# Designing a minibinder against SarZ

The target was the HTH-type transcriptional regulator SarZ from Finegoldia magna.

Target sequence: MNTKKSMAVYIYMSRVINTLRRENNKLILKHNLTLGQFAVMEALYSKGRLSTGEVMEKILSTSGNIPVIVKNLEKDGFITRKQDEADKRRYILDLTDKGKDLMDEIVPENLKFMDELISLWDDEDKKELIILMNKFRRKYEEENFE

Starting binder sequence: NNISLEEFLKKLKPKFIKLAKEYLKKAEKSKDKGFVDDALEEAAEFAVNDLLDESFDIDENTDDETFENYFEHKRKGYKLMKKEKKEFLKQ

Predicted complex (target, then binder):
């Protein structure tokens, strides 16, 4: 296997993600949130109440420590966190009204911004990227299932 | 194009401090203490990753030594950021 090509792919993918995160951060910071905080709140906004584990599963791409971010969002009044009575290791998370109001403002703005940013790739580029990414996902699922 | 580890680490500290100050300026408008804690973590991450992107010219022809340096700088950069976050909070 050619290690140079594999490492270049990894680094280029990392650079793309860093560029998208850096530019997205410019928008999110205007609302006094970090990207990690926004990711947690967006998961709750789109999916409703989730356990901490479910949030962690859905936003694996964030670099932040999700349990710490959850505590900080609770401290600032954006989410509630309740220990699950049936399993005291589980916490159930939900947006407060303060959190919902903020996400109502940010989410439409963020969708438009991210579309504009990702549209640096034209429609043909986006199609090819989706094909390649699906190819990787399908191969991974086939080879890593027992 | 390939910055030495010593020069990388020397450039990293002021880059982090600039980002941390920008984040804290926004925090002064907000009483959200959780934002401050999470913001410094992200400033450290962006400082390292942005400097790596600026410092290494990577393509399909890049040699193994350059890849090794990239990852070493990344590891040592994150180690320095852990120290610098603690120092920044003391101020």
């Amino acid at each position: 296997m050619n290690t140079k090509k594999s490492m270049a792919v990894y680094i280029y993918m990392s650079r793309v993600i860093n560029t998208l995160r850096r530019e997205n951060n410019k928008l999110i910071l205007k609302h006094n949130l970090t990207l990690g905080q926004f990711a947690v709140m967006e998961a709750l906004y789109s999916k409703g109440r989730l356990s901490t584990g479910e949030v962690m599963e859905k936003i694996l791409s964030t670099s932040g420590n999700i349990p710490v971010i959850v505590k900080n969002l609770e401290k600032d009044g954006f989410i509630t966190r309740k220990q699950d009575e049936a399993d005291k290791r589980r916490y159930i998370l939900d947006l407060t009204d303060k959190g919902k109001d903020l996400m109502d403002e940010i989410v439409p703005e963020n969708l438009k911004f991210m579309d504009e940013l990702i549209s640096l790739w034209d429609d043909e580029d986006k199609k090819e990227l989706i094909i390649l990414m699906n190819k990787f996902r399908r191969k991974y699922e086939e080879e890593n299932f027992e | 194009n390939n910055i030495s580890l010593e020069e990388f680490l020397k450039k990293l500290k002021p880059k982090f401090i600039k980002l941390a100050k920008e984040y804290l300026k926004k925090a002064e408008k907000s009483k959200d203490k959780g934002f401050v804690d999470d913001a410094l973590e992200e400033a450290a991450e962006f400082a390292v990753n942005d400097l790596l992107d600026e410092s290494f010219d990577i393509d399909e022809n890049t040699d193994d030594e350059t890849f090794e340096n990239y990852f070493e700088h990344k590891r040592k950069g994150y180690k320095l950021m852990k120290k610098e976050k603690k120092e920044f909070l003391k101020q």

All structures and binding effects described here were predicted by computer, and none was measured in an experiment.

1. The first variant had leucine in place of Asp38, a residue in the binder's second helix that lay against target Thr34, Gln37, Ile69 and Asn72 and hydrogen-bonded to Gln37 and Asn72. The replacement was expected to help, and this variant became the parent sequence. Leucine kept all four neighbours without the hydrogen bonds, while binder Lys29 gained a salt bridge to target Asp76. This partly nonpolar patch probably accommodated a hydrocarbon more easily than a charge.

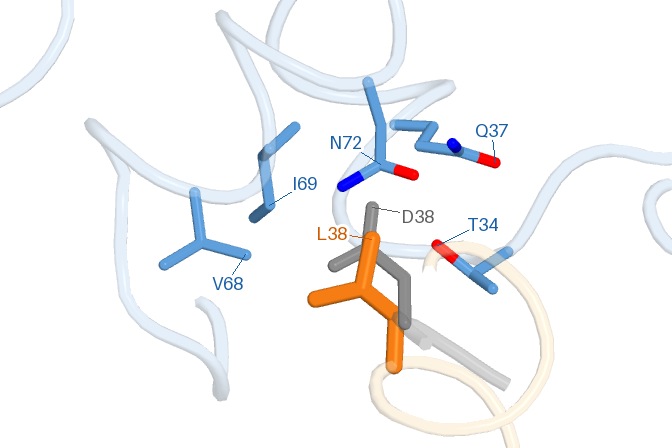
Leucine (new side chain, orange) in place of binder Asp38 (old, gray), with target Thr34, Gln37, Val68, Ile69 and Asn72 in blue. These views use one predicted model apiece and draw its polar contacts as dashes; the discussion ignores those that don't recur across predictions.

2. Next came tryptophan in place of Phe46, which reached from the binder's second helix to target Asn18, Arg21, Arg22, Asn25 and Leu35. By the score, this variant was inferior. Tryptophan retained only Arg22 and Asn25, and binder Asp50 lost its hydrogen bond to target Asn18. The larger ring may have been unable to settle into the same space.

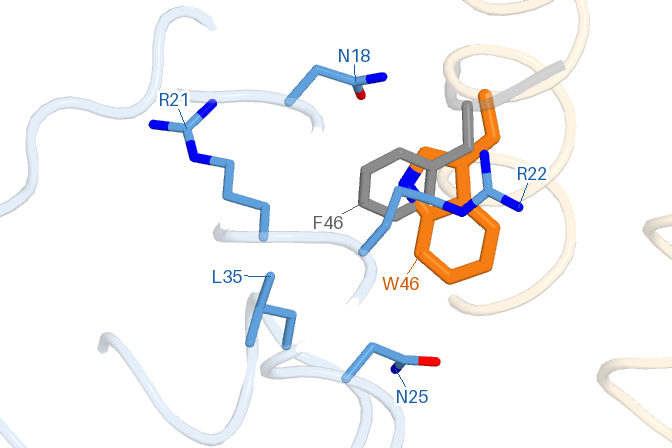
Tryptophan in place of binder Phe46, with target Asn18, Arg21, Arg22, Asn25 and Leu35.

3. This variant combined arginine in place of Glu42 with glutamate in place of Asp59. Glu42, in the binder's second helix, touched target Thr34 and Leu35 and hydrogen-bonded to the backbone of Leu35 and Gly36; loop residue Asp59 only grazed target Ala8 and Tyr12. The pair was expected to hurt. Position 59 stayed peripheral, while Arg42 traded the old contacts for target Asn25 and sat close to target Arg21. Repulsion between the arginines was a plausible cause.

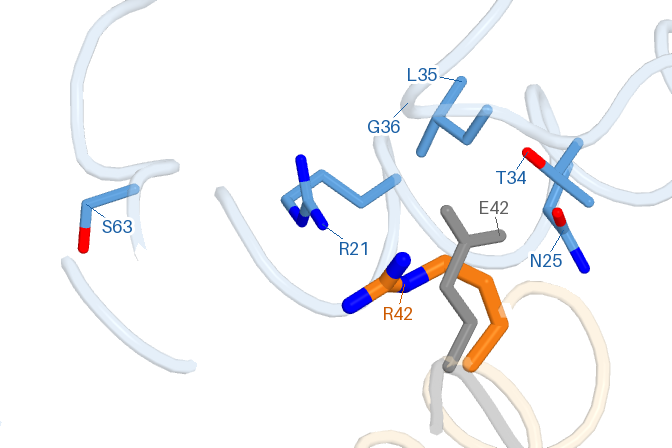
Arginine in place of binder Glu42, with target Arg21, Asn25, Thr34, Leu35 and Gly36.

4. The loop after the binder's first helix received aspartate in place of Ala27 and leucine in place of Glu28. Both old residues brushed target Asn32, and Ala27 also skimmed target Leu29. The result was inferior by the score. Neither new residue held a steady contact, and binder Lys29 lost its hold on target Asn32 and Asp76, suggesting that the loop had shifted unfavorably.

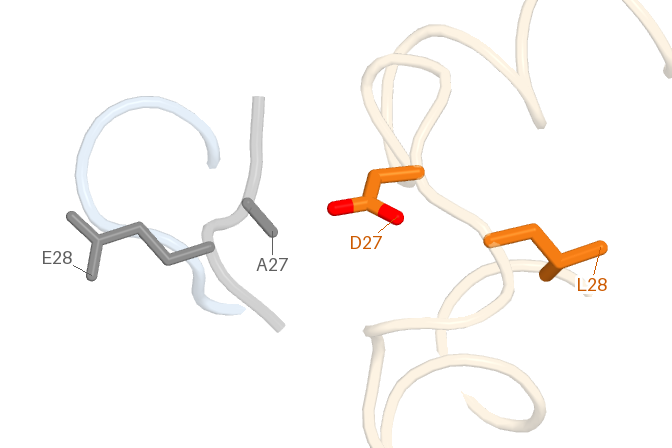
Aspartate and leucine in place of binder Ala27 and Glu28, with the old binder overlaid on the new pose and no target residue near enough to draw.

5. In the binder's third helix, tryptophan was tried in place of Phe67, which rested against target Lys4, Met7, Ala8 and Ile11. This single replacement was expected to hurt badly. Tryptophan lost Lys4, binder Ile58 lost its packing against target Ala8 and Arg15, and binder Phe71 parted from target Ile11. The extra bulk seemed to unsettle a whole cluster of hydrophobic side chains.

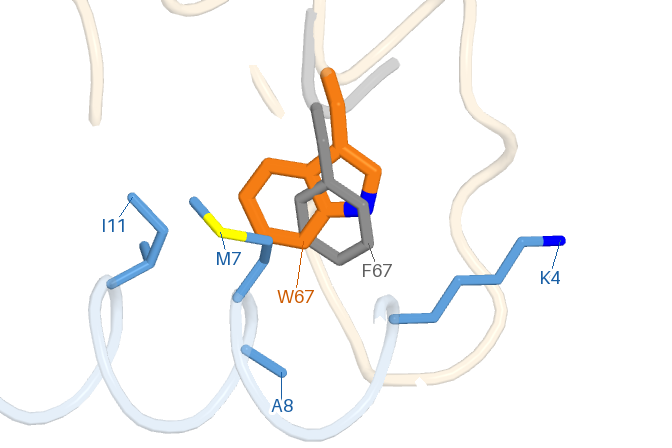
Tryptophan in place of binder Phe67, with target Lys4, Met7, Ala8 and Ile11.

6. Leucine in place of Lys26, in the binder's first helix, came with aspartate in place of Glu41, in its second. The lysine had made only glancing contact with the target's own Lys26 and Leu29, and the glutamate with target Ser63, Gly64 and Asn65. Superior by the score, this variant became the parent sequence. Leu26 nestled against target Leu29 and Lys30, while Asp41 remained marginal. The added nonpolar packing was a likely explanation, although the two replacements were not separated.

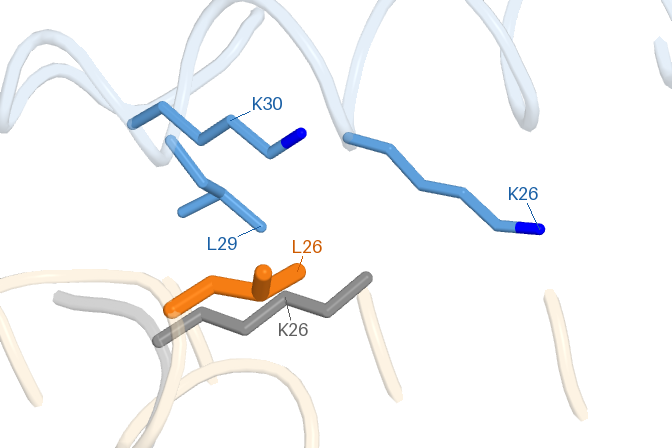
Leucine in place of binder Lys26, with the target's Lys26, Leu29 and Lys30.

7. The binder then took leucine in place of Tyr23 and alanine in place of Leu38. Tyr23, in the first helix, leaned on target Leu29, and Leu38 covered target Thr34, Gln37, Ile69 and Asn72. The combination was far inferior by the score. Leu23 still reached Leu29, but Ala38 kept only Thr34, and binder Glu45 let go of target Ser63. Alanine was probably too small for its patch, though losing the tyrosine may also have mattered.

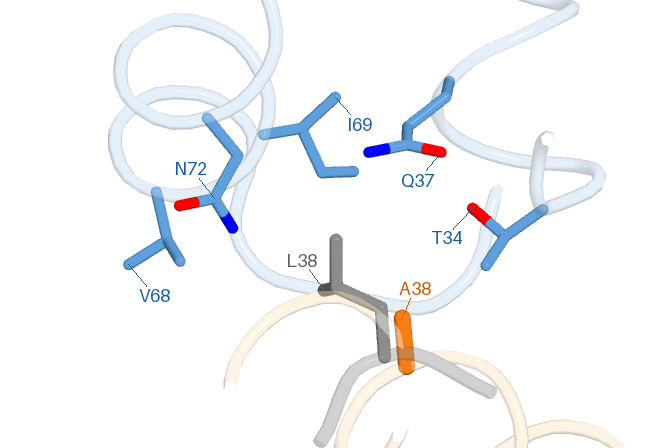
Alanine in place of binder Leu38, with target Thr34, Gln37, Val68, Ile69 and Asn72.

8. Another variant carried asparagine in place of Glu42 and tryptophan in place of Phe71. Binder Glu42 engaged target Thr34, Leu35 and Gly36, while Phe71, in the third helix, met target Met7, Tyr10 and Ile11. The score was essentially unchanged, and the parent sequence stayed. Asn42 touched target Asn25 instead, and Trp71 kept Tyr10 and Ile11. Either the glutamate's hydrogen bonds were dispensable or something offset their loss, perhaps a new contact between binder Phe35 and target Leu29.

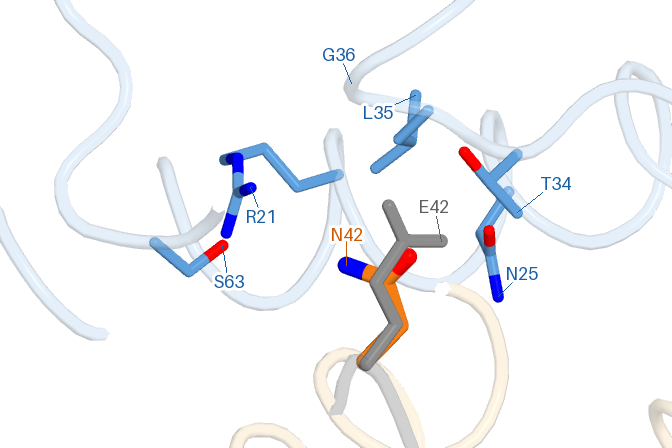
Asparagine in place of binder Glu42, with target Arg21, Asn25, Thr34, Leu35 and Gly36.

9. Isoleucine in place of Leu26 was paired with arginine in place of Phe46. The binder's leucine touched target Leu29 and Lys30, and its phenylalanine lay across target Asn18, Arg21, Arg22 and Asn25. Together the replacements were expected to hurt greatly. Ile26 preserved both contacts, whereas Arg46 packed against Arg22 alone and brought its charge near target Arg22 and Lys26. Lost packing and repulsion from this basic surface probably acted together.

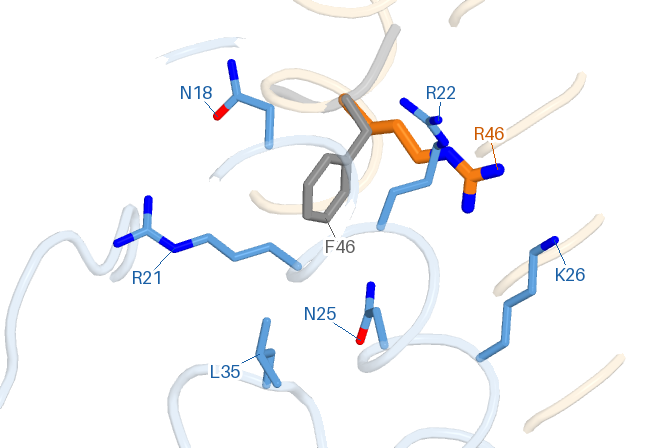
Arginine in place of binder Phe46, with target Asn18, Arg21, Arg22, Asn25 and Lys26.

10. Here the binder had lysine in place of Leu26, which sat against target Leu29 and Lys30, and arginine in place of Ala27, which scarcely reached target Leu29 and Asn32. The variant was inferior by the score. Arg27 packed against Leu29 and hydrogen-bonded to its backbone and to Asn32, but the restored lysine found no lasting partner. The new hydrogen bonds may not have repaid the loss of leucine's packing.

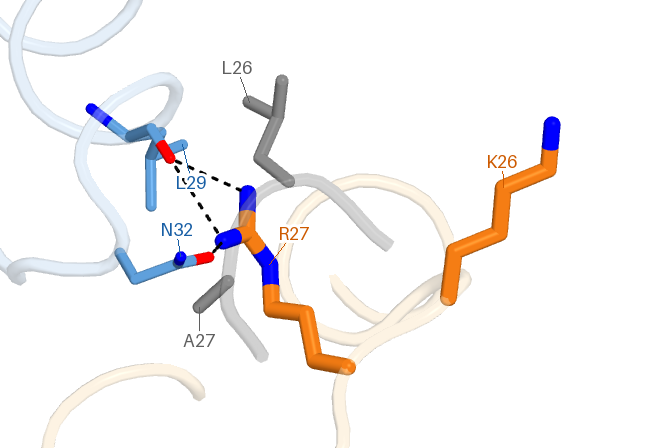
Lysine and arginine in place of binder Leu26 and Ala27, with target Leu29 and Asn32 and the old binder overlaid on the new pose.

11. Methionine went in place of Lys29, and leucine in place of Phe71. The binder's loop lysine touched target Asn32 and formed a salt bridge with target Asp76; its phenylalanine contacted target Met7, Tyr10 and Ile11. These replacements were expected to hurt. Met29 kept Asn32 but had no charge for the bridge, and the smaller Leu71 merely grazed Met7. Either loss could have accounted for the result.

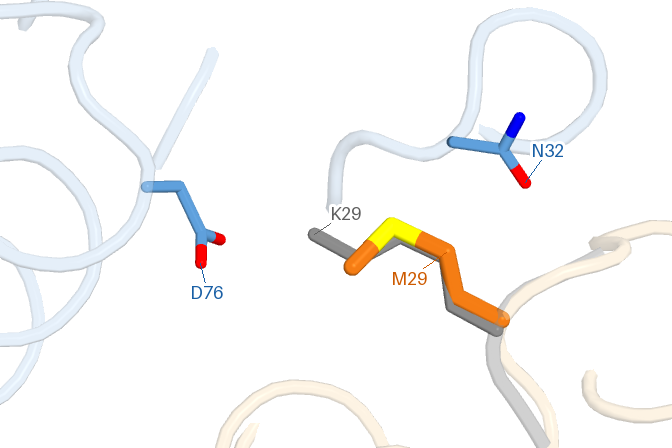
Methionine in place of binder Lys29, with target Asn32 and Asp76.

12. This variant had lysine in place of Phe46 and valine in place of Ile58. Binder Phe46 covered target Asn18, Arg21, Arg22 and Asn25. Ile58, in the loop before the third helix, fitted among target Ala8, Ile11, Tyr12 and Arg15, with a backbone hydrogen bond to Tyr12. By the score, the pair was far inferior. The variant could not be placed reliably on the target, so there were no trustworthy contacts to explain why.

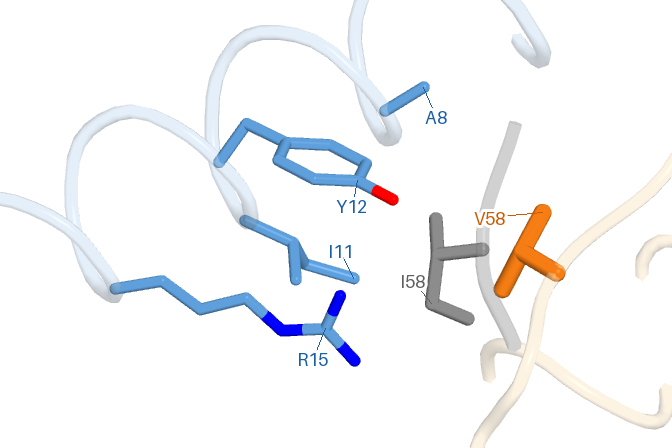
Valine in place of binder Ile58, overlaid on the parent's pose, with target Ala8, Ile11, Tyr12 and Arg15.

13. Glutamine was tried alone in place of Glu28, a binder loop residue that by now made a backbone hydrogen bond to target Asn32. It was expected neither to help nor to hurt appreciably, and was not kept. Gln28 only brushed Asn32, which suggested that the bond and the negative charge contributed little.

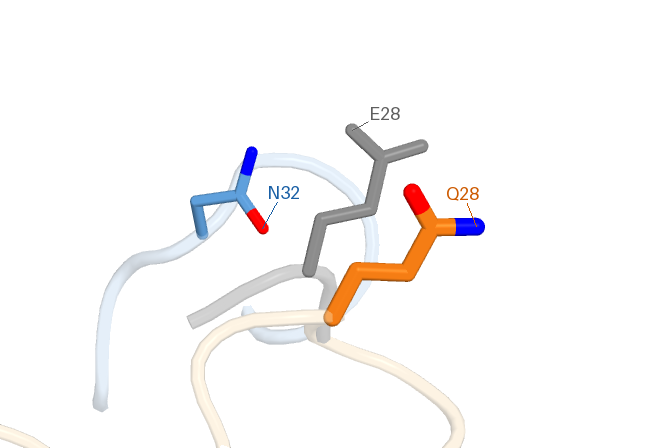
Glutamine in place of binder Glu28, with target Asn32.

14. Histidine in place of Glu28 altered the same binder position, with its backbone link to target Asn32. The variant scored about level with the parent sequence, which was retained. This time the hydrogen bond survived, as seemed reasonable for a contact that did not use the binder's side chain.

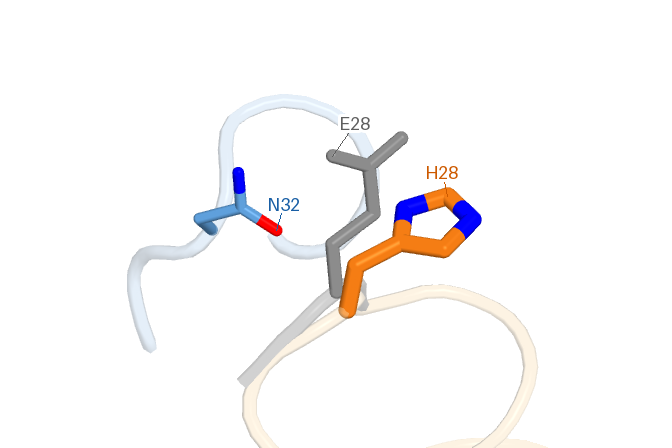
Histidine in place of binder Glu28, with target Asn32.

15. The same binder loop next received aspartate in place of Glu28 and leucine in place of Asp32. Glu28 bonded through its backbone to target Asn32, while Asp32 formed a salt bridge with target Lys75 and lay near the like charge of target Asp76. The pair was expected to hurt. Asp28 maintained the backbone bond, but Leu32 made no stable contact. Losing the bridge, or leaving leucine exposed, may have outweighed any relief from repulsion.

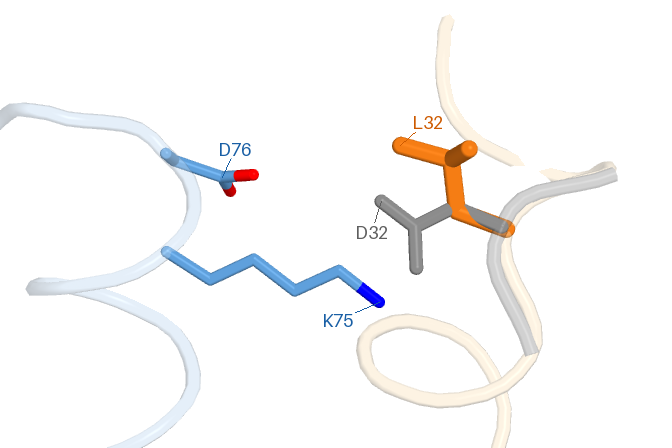
Leucine in place of binder Asp32, with target Lys75 and Asp76.

16. Alanine in place of Glu45 accompanied glycine in place of Glu60. From the binder's second helix, Glu45 made a salt bridge to target Arg21 and a hydrogen bond to target Ser63; loop residue Glu60 skimmed target Lys4, Lys5 and Ala8. The result was markedly inferior by the score. Ala45 lost both partners, and binder Glu42 lost target Thr34 and Leu35. Glu45 may have anchored this stretch, although Gly60, still peripheral, could also have loosened its loop.

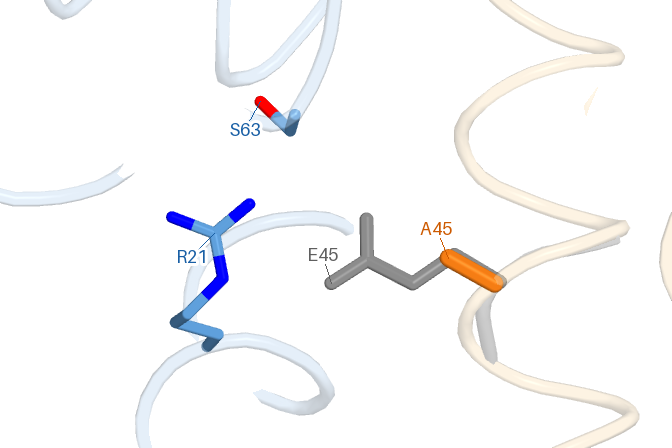
Alanine in place of binder Glu45, with target Arg21 and Ser63.

17. The binder took serine in place of Ala27 and aspartate in place of Glu28. Ala27 lightly touched target Leu29 and Asn32, and Glu28 had its backbone bond to Asn32. The replacements were expected to help, and both were kept. Ser27 added a hydrogen bond to Asn32, Asp28 preserved the existing one, and binder Phe35 gained contact with target Leu29. A small hydroxyl side chain plausibly suited this spot, but neither replacement was tested alone.

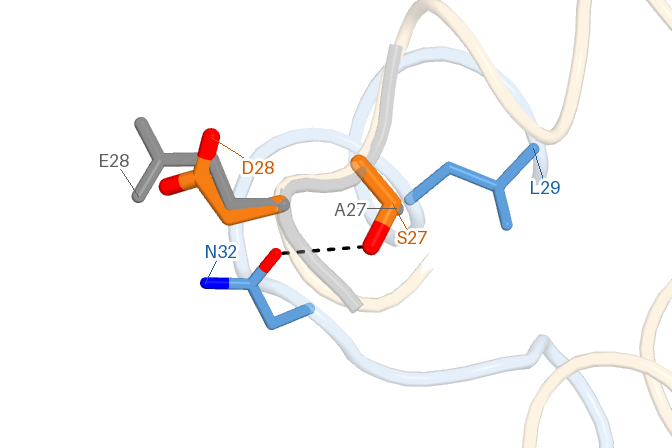
Serine and aspartate in place of binder Ala27 and Glu28, with target Leu29 and Asn32.

Variant 17 was the best overall, far superior to the starting binder by the score and with a confidently predicted interface. It carried Leu26, Ser27, Asp28, Leu38 and Asp41 as its replacements.

Final binder sequence: NNISLEEFLKKLKPKFIKLAKEYLKLSDKSKDKGFVDLALDEAAEFAVNDLLDESFDIDENTDDETFENYFEHKRKGYKLMKKEKKEFLKQ

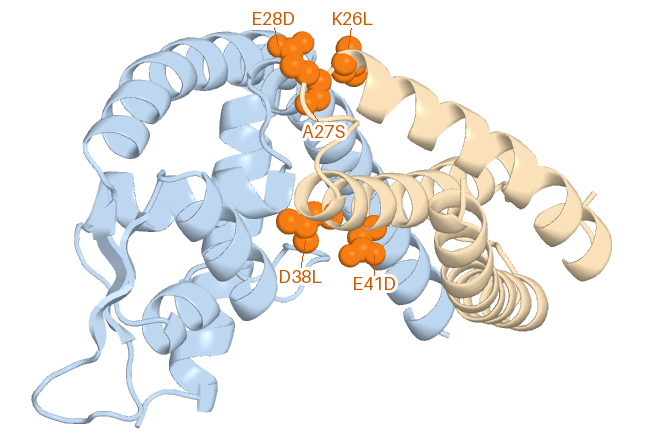
The final complex, with the target pale blue, the binder pale orange and the side chains that differ from the start as orange spheres.

Against SarZ, the predictions favored nonpolar side chains of well-matched size. On the binder, that meant Ile58, Phe67 and an aromatic residue at 71 around target Ile11, phenylalanine at 46 against target Arg21 and Arg22, and leucine at 38 by target Thr34 and Ile69. Leucine at 26, beside target Leu29 and Lys30, also appeared useful.

Around that packing, the predictions favored complementary polar groups, though the evidence came from paired replacements: binder Glu45 facing target Arg21 and Ser63, binder Lys29 facing target Asp76, and binder Ser27 facing target Asn32. Binder Asp50 and Asp53 formed salt bridges with target Arg22 and Arg15, respectively, but were never varied. Binder position 28 accepted several polar residues.

The predictions disfavored tryptophan at binder positions 46 and especially 67. They also went against variants that put positive charge at 42 or 46, beside the target's arginines, placed leucine at 32 or 71, or trimmed 38 or 45 to alanine.